A tryptophan on a β-strand lies at the heart of this site on a cupin domain protein from the Terrabacteria group, with aliphatic side chains and several glutamates around it. The binder is a nanobody, and both chains are numbered sequentially, without an antibody numbering scheme. However plausible they seem, all structures and binding effects here are computed, not measured.

Target: MRYRRKGSIMRYIHGNPNAELWENLVEEDSLTVTHLVIPAGEDIPEHFAKADVVVVPVKGKVDFIDTKADTSEPIEPGDIVRMVPGEHHALHAIEDAELMVVKSQLRP

Starting nanobody: QLQLVESGGGLVQAGGSMRLSCAASGTISSLVIGWHRQAPGKQRELVAKIFGTVAGYDDSVKGRFTISRDNTKNTVYLQMNSLKVEDTAVYYCAAGEFMKDPYDYWGQGTQVTVSS

Here is the predicted structure of the unmutated complex.
């Protein structure tokens, strides 16, 4: 019942570090926040989102891969990745890693 | 419309092993495939899921169950070892987009009964 507290629209949500690969912390029409939990050495295969995306590492280190450009950048807490809809990417966990993935529909 | 058909369920003694299969009617290489189970009177719960080659497991089955996939056959497997009576449930195969809940496609289920 993390986001159904009576008399408050503010919600305090803590991600589970033992989540099974991912868990959705916020699920609204215009906004989702997904907590990714990726064991060291594992890969998230190529995919893309239909929304604007910000990726926020919160633990560990991952290679963030632009699969169209065939380039990568290591990211860690303090970095972000900003993607527009349709940008294909993959991830490789260098260490046990956790990331917050924020997806939103930006309005023109 | 993707269709999923589970098979391999049945009766097994505690401590035994069983392998479930989930045959898909189309390509599943870009999908997350999950096994869920529902015991009588309980809510459906995730058992294991796989995306690409990376898998996640519920704590209750870690070390005993293994999920795998064969994309050339559009099939996902659940190998269940060291079975316990509490593993008794209907097991469902499901498929969906990465990071999306609930899954978009569900099978009809296969019964697994573990006797003591």
């Amino acid at each position: 019942m993390r986001y159904r507290r009576k008399g408050s629209i503010m919600r305090y949500i803590h991600g589970n570090p033992n989540a099974e690969l991912w868990e959705n912390l916020v699920e609204e029409d215009s906004l989702t926040v997904t907590h990714l939990v990726i064991p060291a050495g594992e890969d998230i295969p190529e995919h893309f989102a239909k929304a604007d995306v910000v990726v926020v590492p919160v633990k560990g280190k991952v290679d963030f891969i632009d699969t169209k450009a065939d380039t990568s950048e290591p990211i860690e807490p303090g970095d972000i990745v900003r993607m527009v809809p349709g940008e294909h990417h993959a991830l490789h966990a260098i260490e046990d890693a956790e990331l917050m993935v924020v997806k939103s529909q930006l309005r023109p | 419309q993707l269709q999923l058909v589970e098979s391999g369920g049945g009766l097994v003694q505690a401590g035994g092993s069983m392998r479930l299969s989930c045959a898909a009617s189309g390509t599943i290489s870009s999908l997350v495939i999950g096994w869920h189970r529902q015991a009588p009177g309980k809510q459906r719960e995730l058992v294991a899921k796989i995306f690409g080659t990376v898998a996640g497991y519920d704590d209750s089955v870690k070390g005993r169950f293994t999920i795998s996939r064969d994309n050339t056959k559009n099939t996902v497997y659940l190998q269940m070892n060291s079975l316990k009576v509490e593993d008794t449930a209907v097991y469902y195969c499901a498929a969906g987009e990465f990071m999306k809940d609930p899954y978009d496609y569900w099978g009809q289920g296969t019964q697994v009964t573990v006797s003591s």

In the starting model, the binder's V32, K49, F98 and M99 gather around target W22. Binder F51 and V54 cover neighbouring surface, while D58 and D101 sit near target E20 and E27, respectively. Each variant is built on the best design so far, the incumbent, and compared with it. All swaps are in the binder.

## Variant 1: F98L

F98L, in CDR3, is predicted to be deleterious. The phenylalanine rests against target W22, L36, I44 and H47. A smaller leucine may fill this space less well, but the variant cannot be placed reliably on the target.

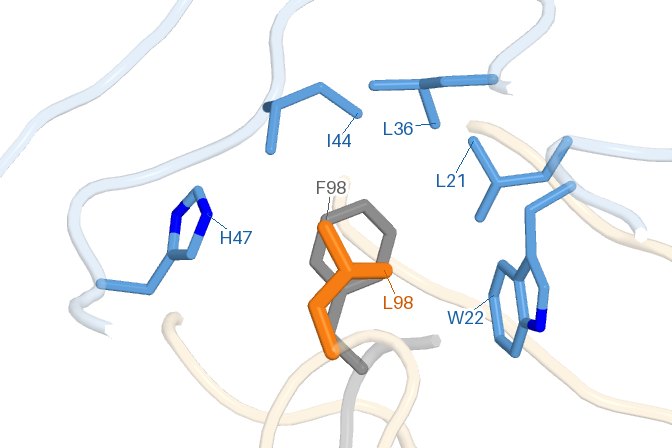
F98L beside target W22, L36, I44 and H47, with the old side chain gray, the new one orange and target residues blue. Dashes in these pictures mark polar contacts in a single prediction; the text follows the consensus of the predictions, so the two can differ.

## Variant 2: Y57F and F98Y

Y57F with F98Y comes out behind in the prediction. One hydroxyl leaves CDR2, where Y57 grazes target E20, and another is added to the ring facing target W22 and L36. Burying it could be costly, but the binding geometry is uncertain and neither swap is isolated.

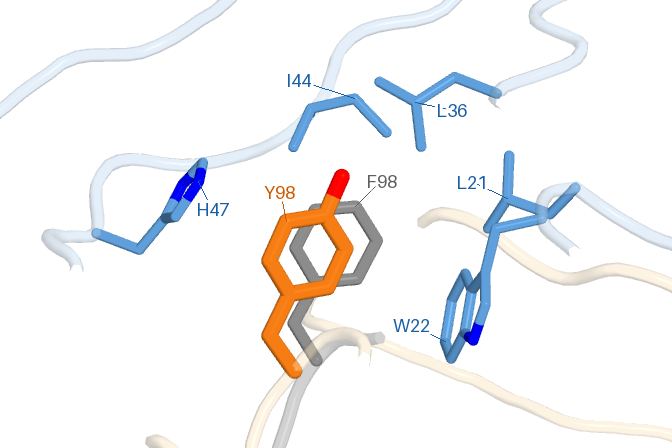
F98Y among target W22, L36, I44 and H47.

## Variant 3: G52I and V54Y

Together, G52I and V54Y are predicted to diminish binding. In the incumbent's CDR2, G52 skims target P45, and V54 lies against target L21 and E42. Both swaps add bulk, so crowding is plausible, though no dependable pose confirms it.

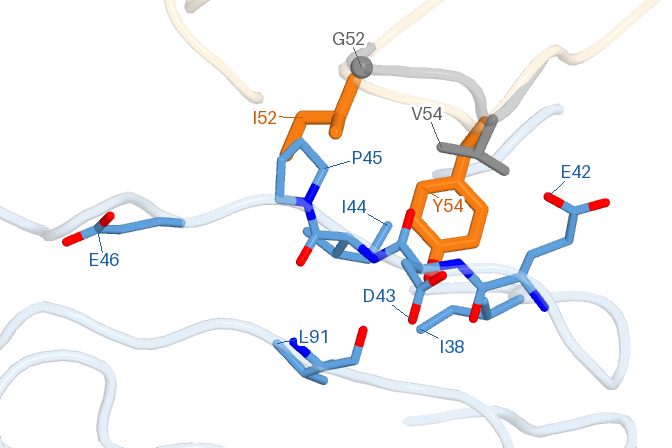
G52I and V54Y laid onto the incumbent's pose, near target E42, D43, I44 and P45.

## Variant 4: D101H

D101H falls behind in the prediction. This CDR3 aspartate hydrogen-bonds to target N24 despite the like charge of nearby E27. Histidine removes the repulsion but may forfeit the bond; its own contacts remain unresolved.

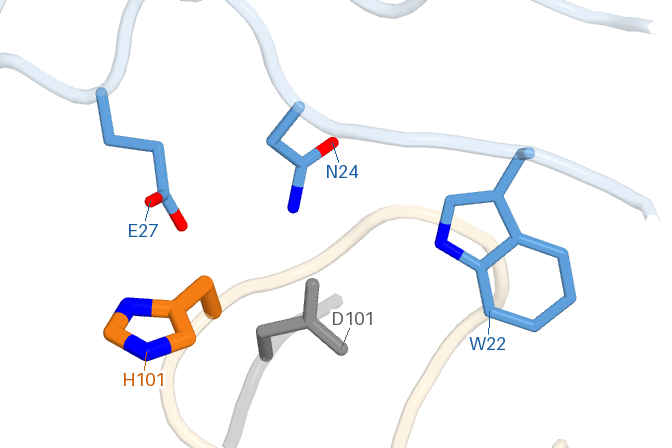
D101H near target W22, N24 and E27.

## Variant 5: L31Y and I33M

L31Y with I33M is predicted to be beneficial, and both swaps enter the incumbent. Neither CDR1 position touches the target steadily, before or after, and binder K49 loses its packing against target L21. The contacts do not explain the gain.

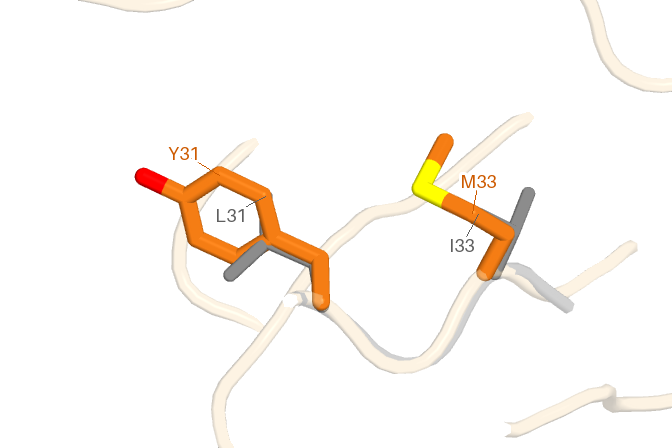
L31Y and I33M, with no target residue close enough to draw.

## Variant 6: D101N

D101N is predicted to diminish binding. The amide sheds the charge near target E27 but no longer hydrogen-bonds to N24, suggesting that the bond outweighs the repulsion. Contacts also shift at target E20, which loses its backbone hydrogen bond from binder D58 and gains a salt bridge with binder K62.

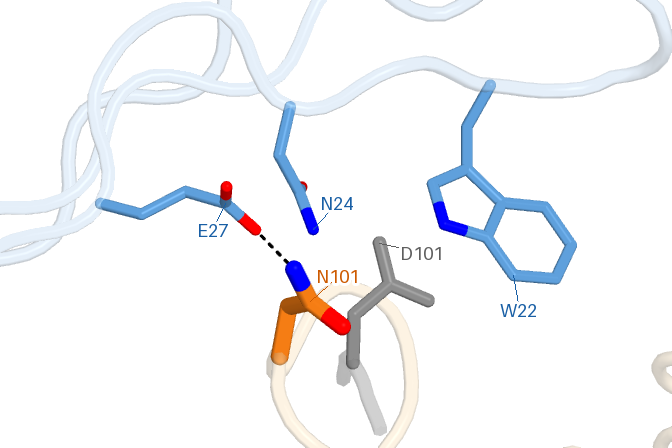
D101N beside target W22, N24 and E27.

## Variant 7: Y57R and F98N

The pairing of Y57R and F98N is predicted to be deleterious. Position 57 still only brushes target E20. N98 trades the ring's packing for a backbone hydrogen bond to target K103, and binder M99 lets go of target N24, T34 and V101. New hydrogen bonds from binder T53 to target E42 and D43 apparently fail to compensate.

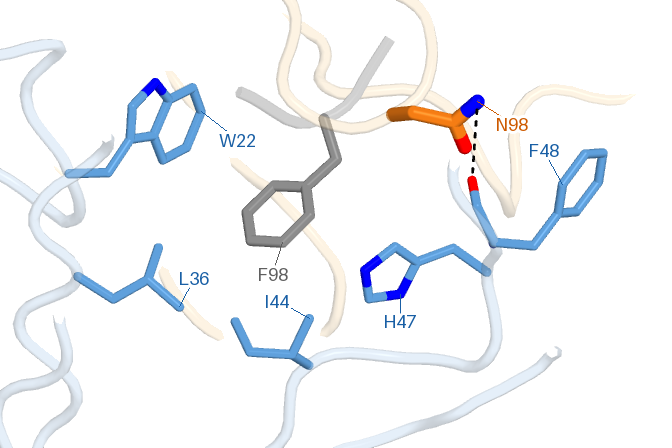
F98N with target W22, L36, I44, H47 and F48.

## Variant 8: K49A and F51M

K49A with F51M comes out far behind in the prediction. In CDR2, K49 hydrogen-bonds to the backbone of target E20 and W22, while F51 leans on target I44 and P45. Alanine cannot make those bonds, and methionine lacks the flat ring. Either loss could matter, and no trustworthy pose emerges.

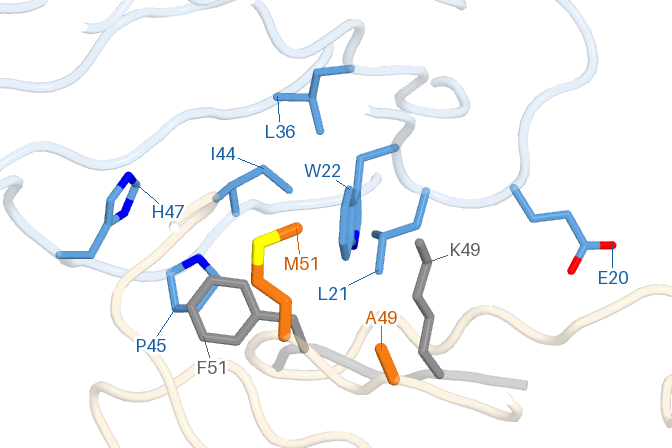
K49A and F51M near target E20, W22, I44 and P45.

## Variant 9: K49R and F98L

K49R with F98L is predicted to be neutral, so the incumbent stays. Arginine preserves the bonds to the backbone of target E20 and W22, while leucine reaches target W22 and H47 but misses L36 and I44. Since F98L alone fares worse, arginine or the intervening CDR1 swaps may offset the smaller side chain.

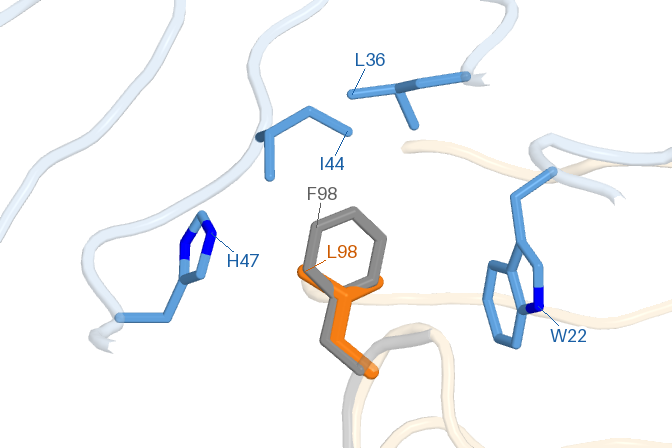
F98L against target W22, L36, I44 and H47.

## Variant 10: S29T and S30D

S29T and S30D together are predicted to boost binding and are carried forward. These CDR1 positions make no lasting target contact in either form. An effect on loop shape is conceivable, but the interface offers no explanation.

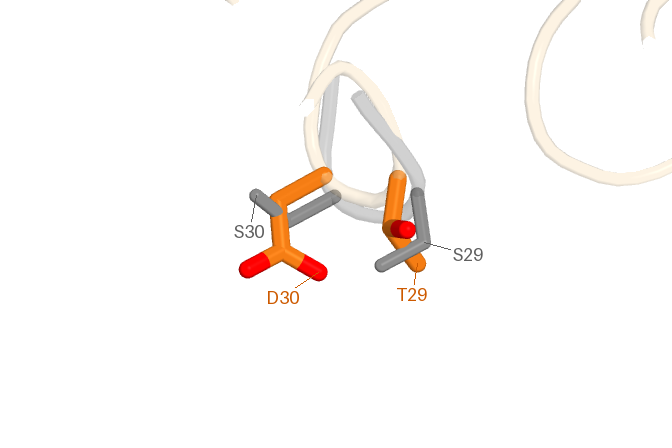
S29T and S30D, with no target residue within drawing range.

## Variant 11: F51W and T53S

F51W with T53S is predicted to be strongly deleterious. Tryptophan retains target I44 and P45 and extends to H47, while serine gives up a glancing contact with target E42. These modest changes do not account for so large a setback.

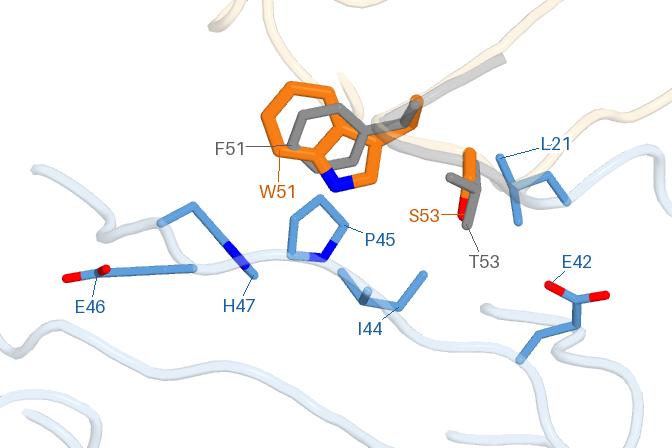
F51W and T53S near target E42, I44, P45 and H47.

## Variant 12: F98H

F98H is predicted to diminish binding sharply. Histidine is aromatic, but smaller and more polar than phenylalanine, and probably a poor partner for target W22, L36 and I44. Its actual placement is uncertain.

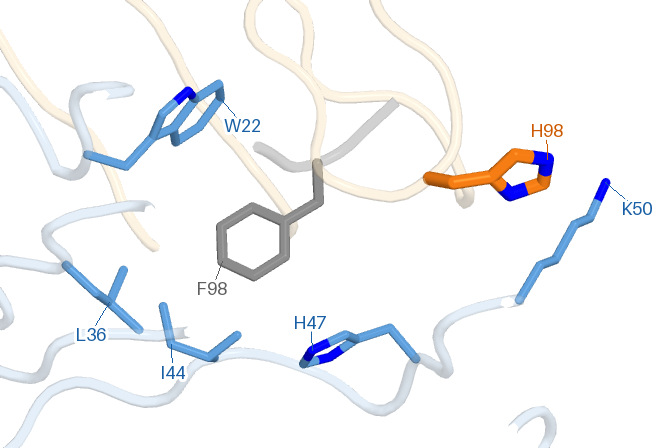
F98H laid onto the incumbent's pose, among target W22, L36, I44 and H47.

## Variant 13: F51W

F51W alone comes out far behind in the prediction, so the earlier loss does not require T53S. The indole again adds target H47 to I44 and P45, and binder V54 gains target D43. More contact need not mean better fit: the larger ring may intrude where binder F98 also meets H47.

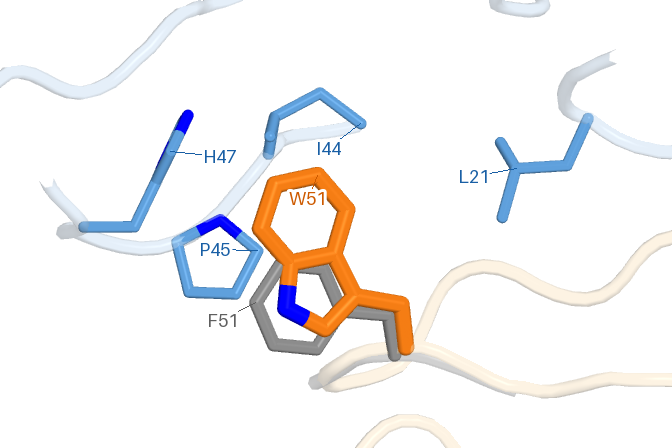
F51W beside target L21, I44, P45 and H47.

## Variant 14: Y57K and M99Q

Combining Y57K and M99Q is predicted to be deleterious. Position 57 remains at the fringe of target E20. In CDR3, Q99 keeps the backbone bond to target N24 and the contact with T34, and adds L36 and a hydrogen bond to K103, but loses W22 and V101. Methionine's nonpolar packing may be worth more, though its share is not isolated.

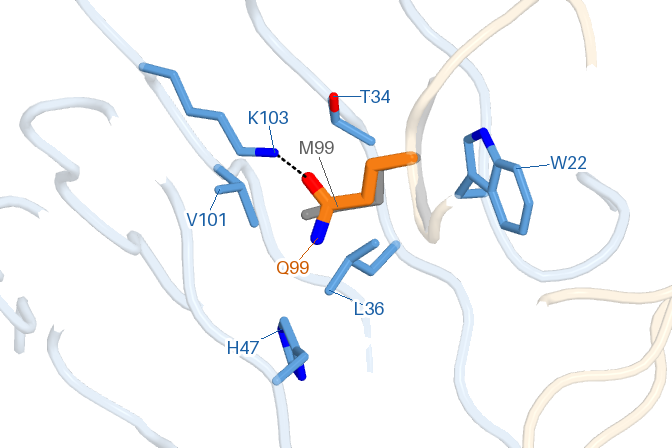
M99Q among target W22, T34, L36, V101 and K103.

## Variant 15: F51W and F98H

The prediction puts F51W with F98H far behind. Both new rings touch target H47, and H98 hydrogen-bonds to the backbone of target F48 while abandoning W22, L36 and I44. Binder M99 also loses target V101. Shrinking one ring evidently does not rescue enlarging the other.

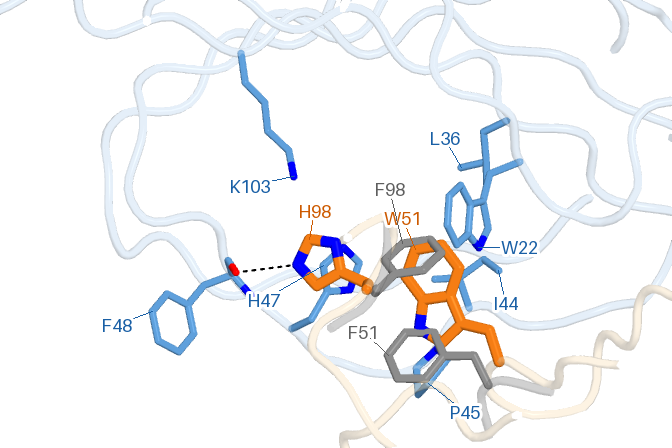
F51W and F98H with target W22, I44, P45, H47 and F48.

## Variant 16: D58R

D58R is predicted to boost binding and joins the incumbent. The CDR2 aspartate holds a negative charge close to target E20. Arginine makes only fleeting contact there, so relief of repulsion is a likelier cause than a new salt bridge.

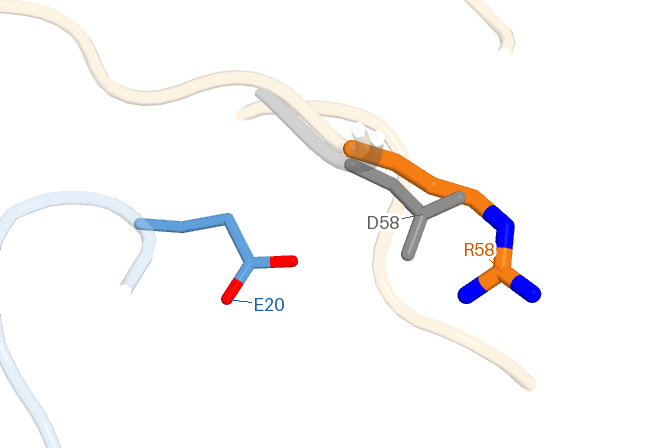
D58R next to target E20.

## Variant 17: Y57F

Y57F alone is predicted to be neutral and is not kept. Either ring scarcely reaches target E20, so the hydroxyl seems dispensable. This points to F98Y as the liability in variant 2, although the background has since changed.

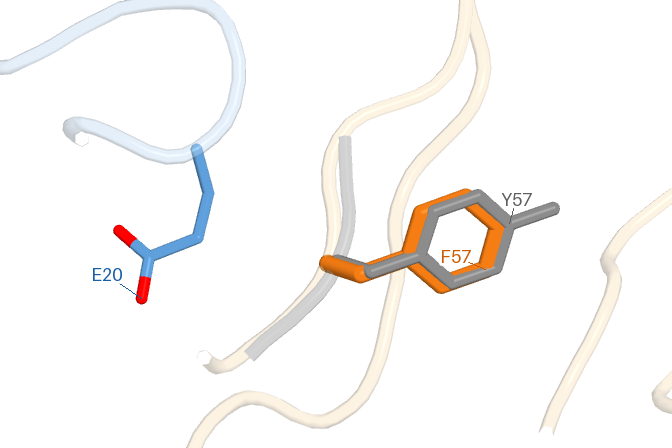
Y57F near target E20.

## What the target asks of a binder

The best design carries S29T, S30D, L31Y, I33M and D58R. It comes out far ahead of the start in the prediction, with moderate confidence in the modelled interface.

Final nanobody: QLQLVESGGGLVQAGGSMRLSCAASGTITDYVMGWHRQAPGKQRELVAKIFGTVAGYRDSVKGRFTISRDNTKNTVYLQMNSLKVEDTAVYYCAAGEFMKDPYDYWGQGTQVTVSS

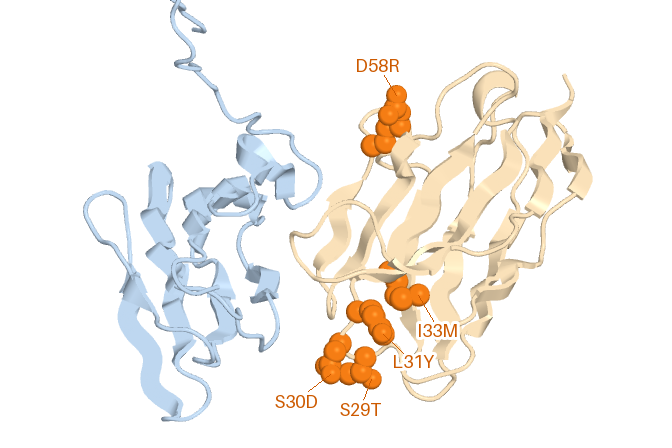
The final complex, with the target pale blue, the binder pale orange and side chains that differ from the start as orange spheres.

The predictions favor nonpolar cover for target W22 and its surroundings: phenylalanine at binder positions 51 and 98 and probably methionine at 99, with valines retained at 32 and 54. They also favor a long, basic hydrogen-bond donor at 49 for the target backbone, and aspartate at 101 for target N24. Near target E20, arginine suits position 58 better than aspartate. The paired CDR1 swaps help for reasons the contacts do not reveal.

The changes to avoid, by the same predictions, are tryptophan at 51, polar side chains at 98, added bulk at 52 and 54 together, and removing the charge at 101 at the cost of its hydrogen bond.